An arginine on a helix of the target, a head decoration protein from Hyphomicrobiales, meets several side chains of the starting antibody Fv at once. Its charged tip can pair with an acid, while its long stem offers a surface for hydrophobic contact.

Target sequence: MTAADTPTAAIARLEGALARRGETVTIRRYTAATGTPRPKTDVAGIKAHVRAVRADELVGSITQNDSKVIMSPTGISALLPLRKGDKVLVADAEKNVEFASHIRVQDVLVRIELTVTG

Starting Fv: VH: EVQLQQSGAEVVRSGASVKLSCTASGFDIDFFLMHWVKQRPEKGLEWIGWIFDPDDTSYVPKFQGKATMTADTSSNTAYLQLSSLTSEDTAVYYCNARGPDFGGREDYWGQGTLVTVSA VL: DIVMTQSQKFMSTSVGDRVSITCKASQNVGSYVAWYQQKPGQSPKLMIYSASNRYTGVPDRFTGSGSGTDFTLTISNMQSEDLADYFCQQLYSDHYTFGAGTKLELK

Numbering is sequential along each chain. Antibody residues are marked heavy or light, and unmarked residues belong to the target. Every structure and outcome here is a computed prediction, untested at the bench.

That arginine is R13, and heavy W50, F52, D56 and P100 surround it. Other acidic heavy-chain residues pair with R20, R21, R54 and R111. Each variant is made from the best design so far, called the working design, and compared with it.

Q: Light Y32 in CDR-L1 only grazes M1 and Q106. What does light Y32R do?

A: The variant outperforms the start in silico and becomes the working design. The arginine lies against D5 and forms a salt bridge with it, probably turning a marginal position into a useful one.

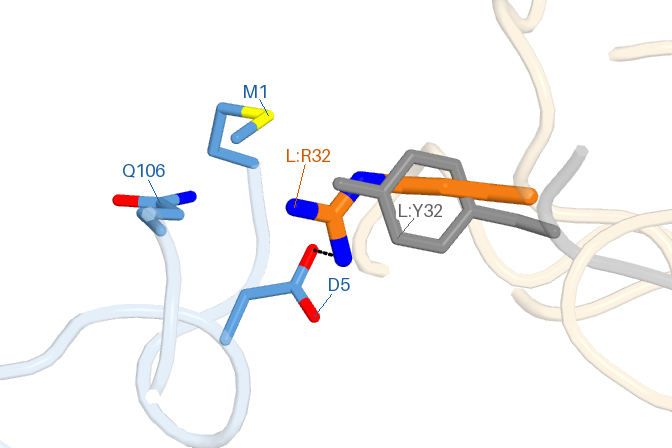
Light Y32R near M1, D5 and Q106, with the old side chain gray, the new one orange and target residues blue. Throughout, dashed lines are the polar contacts of just the one model drawn; the description keeps to bonds found in a majority of the models.

Q: Heavy L33 in CDR-H1 rests on R13, while heavy D101 in CDR-H3 touches I103 and pairs with R111. How do heavy L33T and D101Y fare together?

A: They are expected to reduce affinity sharply and are dropped. The threonine makes no lasting contact, and the tyrosine reaches A10, L14 and R111 without the salt bridge. Heavy F31 also loses L14. Either substitution could be responsible.

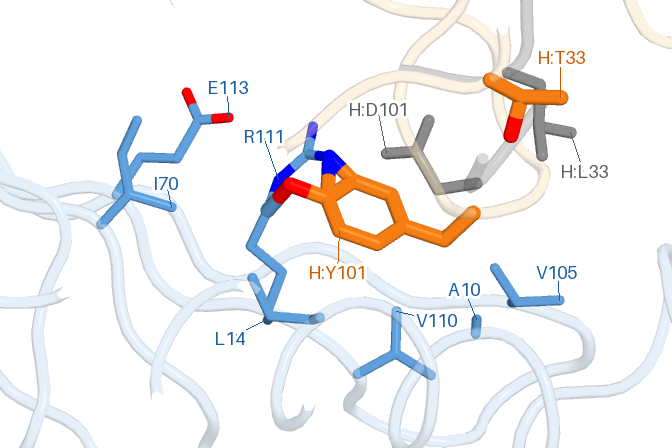
Heavy L33T and D101Y, shown with target residues including A10, L14 and R111.

Q: Heavy F52 in CDR-H2 lies against R13. What follows from heavy F52R?

A: The variant underperforms badly in silico, so phenylalanine stays. The complex cannot be modelled reliably. Replacing an aromatic partner of R13 with another positive charge plausibly introduces repulsion.

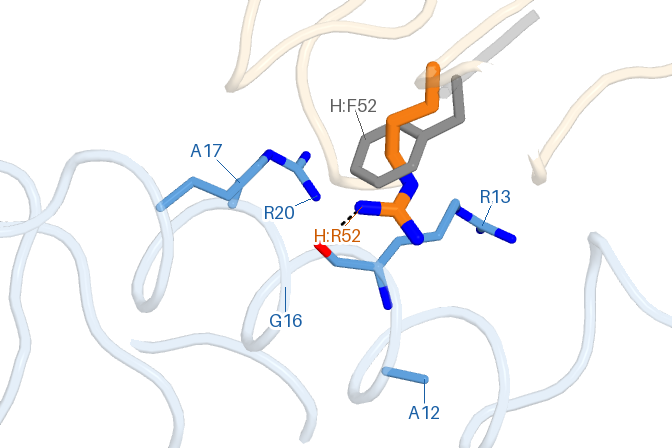
Heavy F52R near R13, A17 and R20.

Q: Heavy P100 in CDR-H3 brushes A4, A10, R13 and R111. What about heavy P100F?

A: This substitution is expected to enhance affinity and joins the working design. The ring settles against A10, R13 and L14, apparently covering helix surface that proline hardly reaches. Heavy F102 also gains T6 and V105, and heavy D30 gains A17.

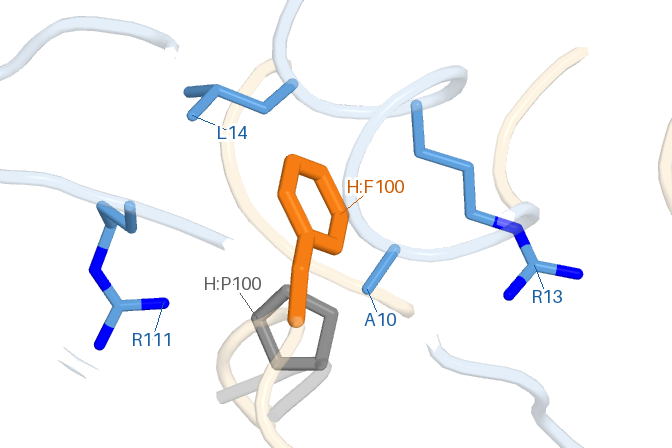
Heavy P100F with A10, R13, L14 and R111.

Q: Heavy E106 in CDR-H3 forms a salt bridge with R54 but sits near the like charge of E113. How does heavy E106S compare?

A: It underperforms in silico and is set aside. Serine holds no steady contact, and the recent gains at heavy D30 and F102 disappear. The salt bridge seems to be worth more than relief from repulsion.

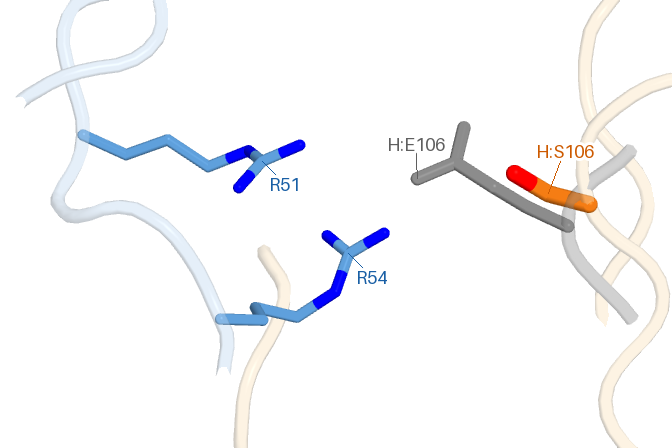
Heavy E106S near R51 and R54.

Q: Heavy F31 in CDR-H1 nestles among L14, A17, L18, R21 and H49. What happens with heavy F31T?

A: A large reduction in affinity is expected, and the working design stands. No dependable binding arrangement emerges. Threonine is probably too small and polar for this largely hydrophobic patch.

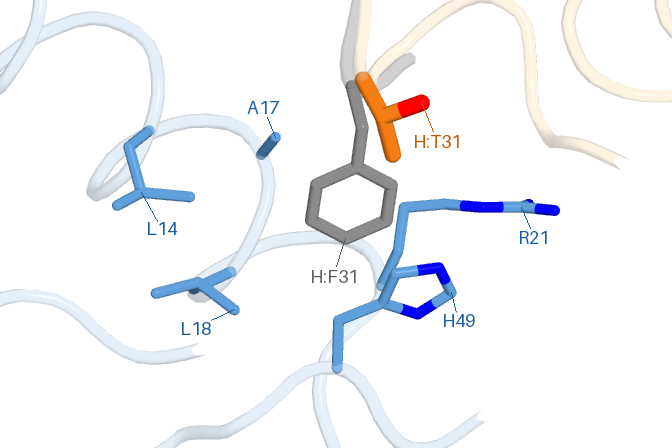
Heavy F31T overlaid on the working design's pose, with L14, A17, L18, R21 and H49.

Q: Heavy F102 in CDR-H3 touches D5, T6, V105 and Q106. What is the effect of heavy F102Y?

A: The two designs perform about equally in silico, and phenylalanine is kept. Tyrosine lies against A4 and D5, while light Y96 loses a hydrogen bond to D5. The position seems to tolerate either ring.

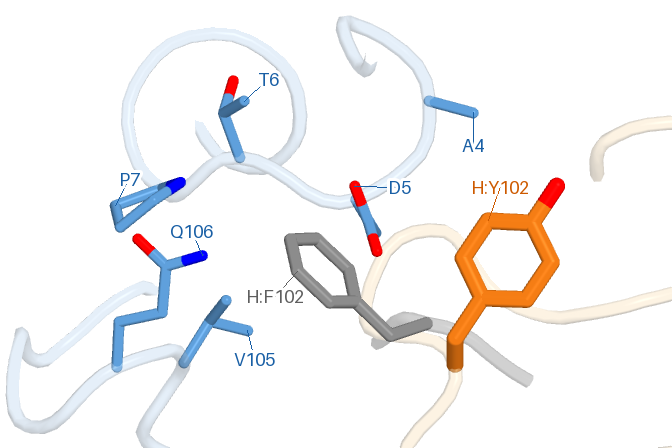
Heavy F102Y with A4, D5, T6, V105 and Q106.

Q: Light D94 in CDR-L3 contacts M1 and T2. Does light D94E change anything?

A: Expected affinity is essentially unchanged, so the substitution is not adopted. Glutamate keeps only T2, and heavy F102 loses T6. The acid's length appears to matter little at this end of the target chain.

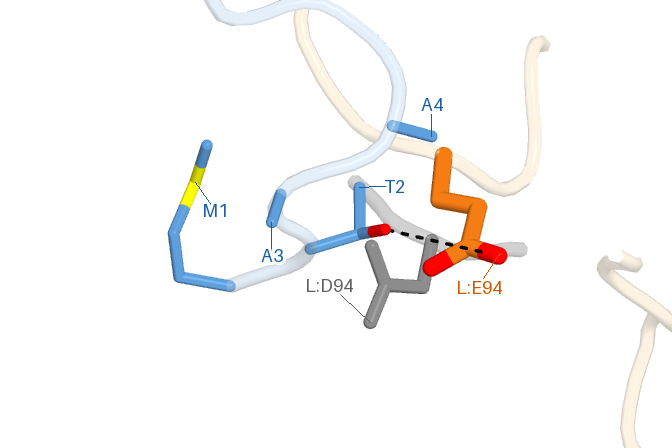
Light D94E beside M1, T2, A3 and A4.

Q: Neither heavy D107 in CDR-H3 nor light L91 in CDR-L3 touches the target consistently. What comes of heavy D107N with light L91S?

A: The pair outperforms the working design in silico, and both are carried forward. Neither new residue makes steady contact, though heavy F102 gains P7 and heavy D30 loses A17. The contacts do not explain the gain, and neither substitution can be credited alone.

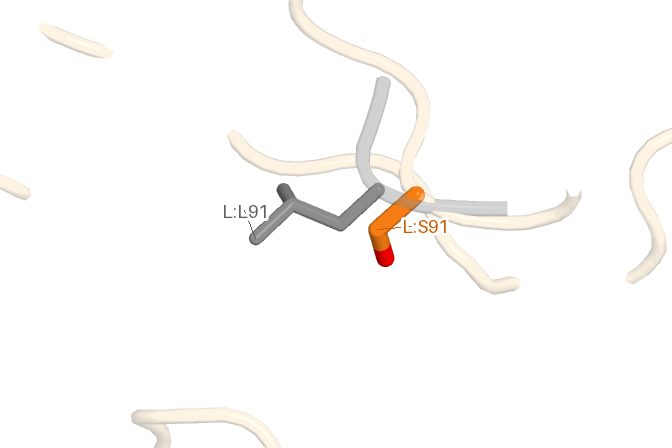
Light L91S, with no target residue close enough to draw.

Q: Heavy L33 leans on R13. How does heavy L33Y fare?

A: It underperforms by a wide margin in silico and is discarded. Tyrosine touches R13 and adds a hydrogen bond to it. However, heavy F31 loses L14, heavy F100 loses A10, and heavy D101 loses its salt bridge with R111. The larger side chain may displace its neighbours.

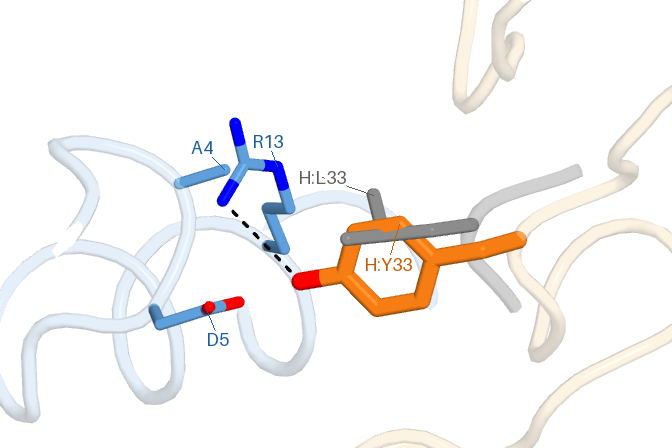
Heavy L33Y with A4, D5 and R13.

Q: What does heavy F31N do at the patch that phenylalanine covers, from L14, A17 and L18 to R21 and H49?

A: It is expected to reduce affinity greatly, and phenylalanine remains. The variant's placement on the target is uncertain. Like threonine, asparagine presumably lacks the broad nonpolar surface needed here.

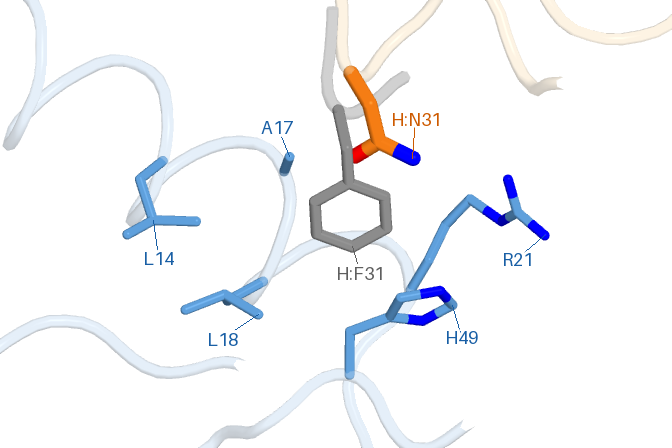
Heavy F31N with L14, A17, L18, R21 and H49.

Q: In CDR-H1, heavy D28 pairs with R21, and heavy F31 occupies that same patch. What results from heavy D28T with F31D?

A: This variant falls far behind in silico, yields no trustworthy model of the complex and is dropped. Losing the ring could suffice, given the earlier variants, so the effect of heavy D28T is unknown.

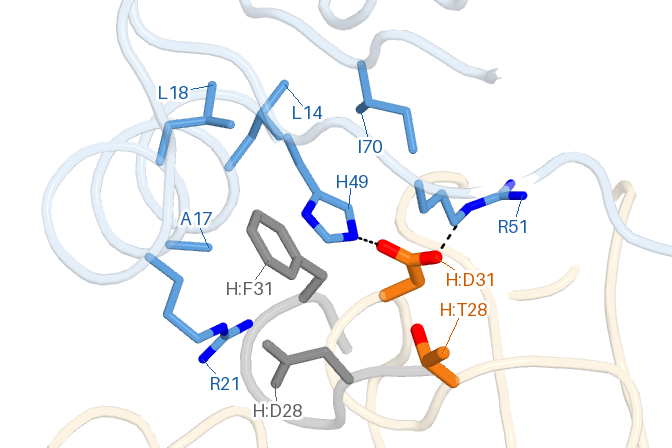
Heavy D28T and F31D near L14, L18, R21 and H49.

Q: How does heavy L33F compare with the leucine resting on R13?

A: Expected affinity drops steeply, and leucine is retained. The ring touches R13, but heavy W50 loses that contact, heavy F31 loses L14 and heavy F100 loses A10. Both aromatic replacements disturb neighbours, which suggests that bulk is the problem.

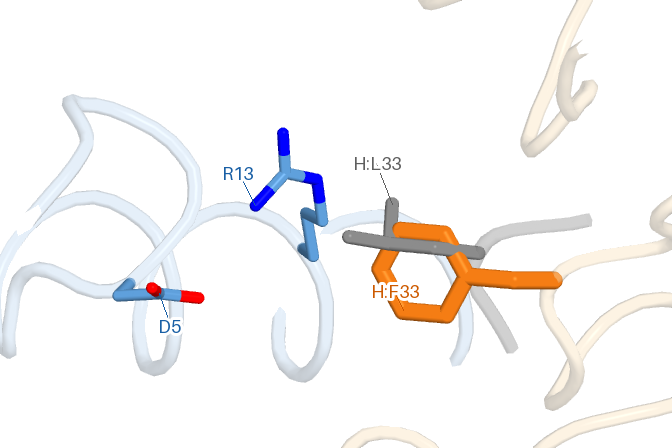
Heavy L33F with D5 and R13.

Q: Heavy F31 covers the patch around L18, and heavy F102 spans D5, T6, P7, V105 and Q106. What about heavy F31I with F102W?

A: The combination underperforms severely in silico and is not kept. Isoleucine touches I70 instead of the original patch, and tryptophan keeps only D5. Heavy D101 and E106 lose their salt bridges, and heavy Y108 its hydrogen bond to R54. The Fv seems to shift, though which substitution drives this is unclear.

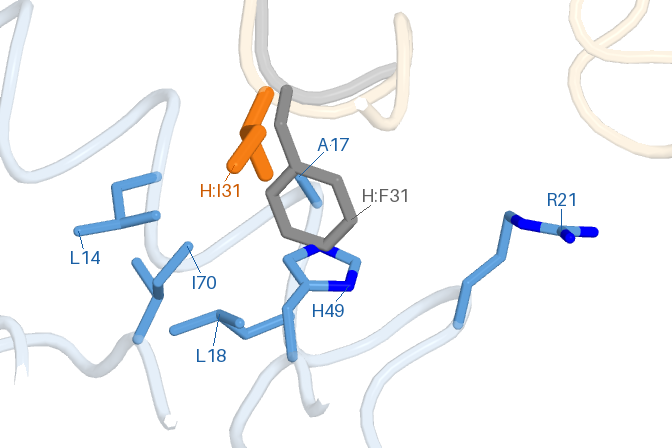
Heavy F31I with L14, L18, H49 and I70.

Q: Heavy D53 in CDR-H2 makes glancing contact with R20. What does heavy D53Y bring?

A: It is expected to reduce affinity substantially, so aspartate stays. Tyrosine lies against R20 with a hydrogen bond involving the backbone, and salt bridges to R21 and R111 appear elsewhere. Yet heavy W50 loses R13, and heavy F102 loses P7 and Q106. Those losses, or removing an acid near R20, may outweigh the gains.

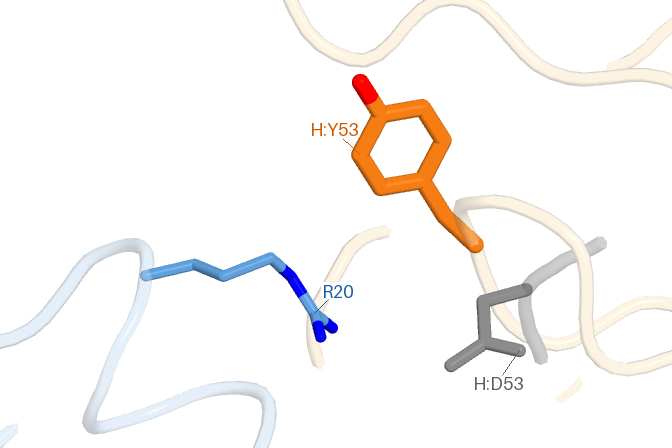
Heavy D53Y beside R20.

Q: Light Y96 in CDR-L3 just reaches D5. What follows from light Y96V?

A: The variant underperforms in silico and is left behind. Valine makes no steady target contact. Tyrosine may contribute an occasional hydrogen bond to D5, or support nearby loops.

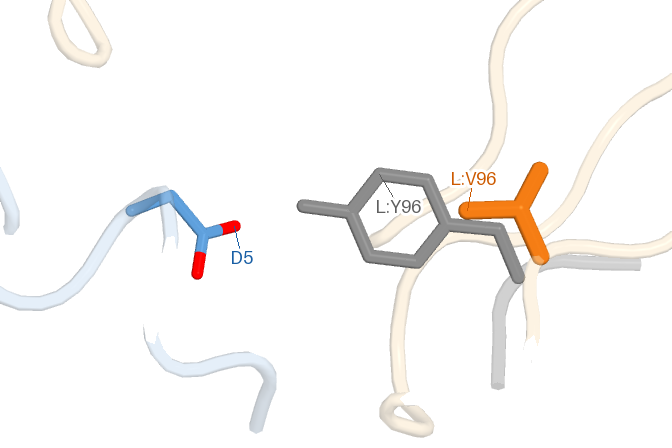
Light Y96V near D5.

Q: Heavy F100 sits against A10, R13 and L14. What is the effect of heavy F100Y?

A: A large reduction in affinity is expected, and the working design is unchanged. The ring now contacts I103 and R111 instead, heavy D101 loses its salt bridge, and heavy F102 loses T6 and P7. The added hydroxyl probably fits poorly against the nonpolar helix face.

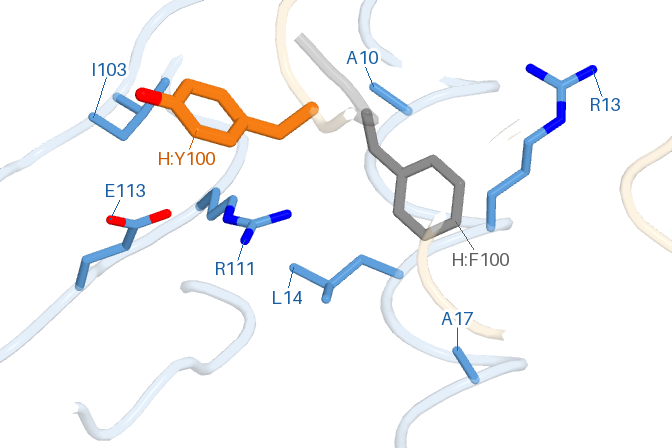
Heavy F100Y with A10, R13, L14, I103 and R111.

The best design overall carries heavy P100F and D107N with light Y32R and L91S. It far outperforms the start in silico, and its interface is modelled with confidence. In that model, light R32 meets D5 through a hydrogen bond to the target backbone.

Final Fv: VH: EVQLQQSGAEVVRSGASVKLSCTASGFDIDFFLMHWVKQRPEKGLEWIGWIFDPDDTSYVPKFQGKATMTADTSSNTAYLQLSSLTSEDTAVYYCNARGFDFGGRENYWGQGTLVTVSA VL: DIVMTQSQKFMSTSVGDRVSITCKASQNVGSRVAWYQQKPGQSPKLMIYSASNRYTGVPDRFTGSGSGTDFTLTISNMQSEDLADYFCQQSYSDHYTFGAGTKLELK

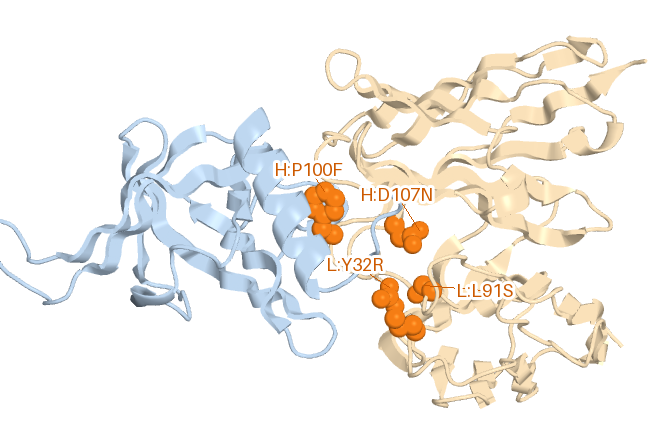
The final complex, with the target pale blue, the Fv pale orange and side chains that differ from the start as orange spheres.

For this target, the predictions favor phenylalanine at heavy 31 and 100, covering the helix from A10 to R21. Around R13, they favor leucine at heavy 33 and phenylalanine at heavy 52, alongside heavy W50 and D56. Heavy 102 accepts phenylalanine or tyrosine, while D5 is best served by arginine at light 32 and tyrosine at light 96.

Acids suit the target's other arginines. Heavy E106 pairs with R54 and heavy D53 lies near R20, and both are preferred to the replacements tried. Heavy D28, D30 and D101 also form salt bridges, though their individual value is not isolated. Heavy N107 and light S91 are favored as a pair.

The predictions argue against small polar residues at heavy 31, aromatic bulk at heavy 33 or 53, positive charge at heavy 52 and a hydroxyl on the ring at heavy 100. They also caution against any new contact that costs neighbouring residues their hold on the target.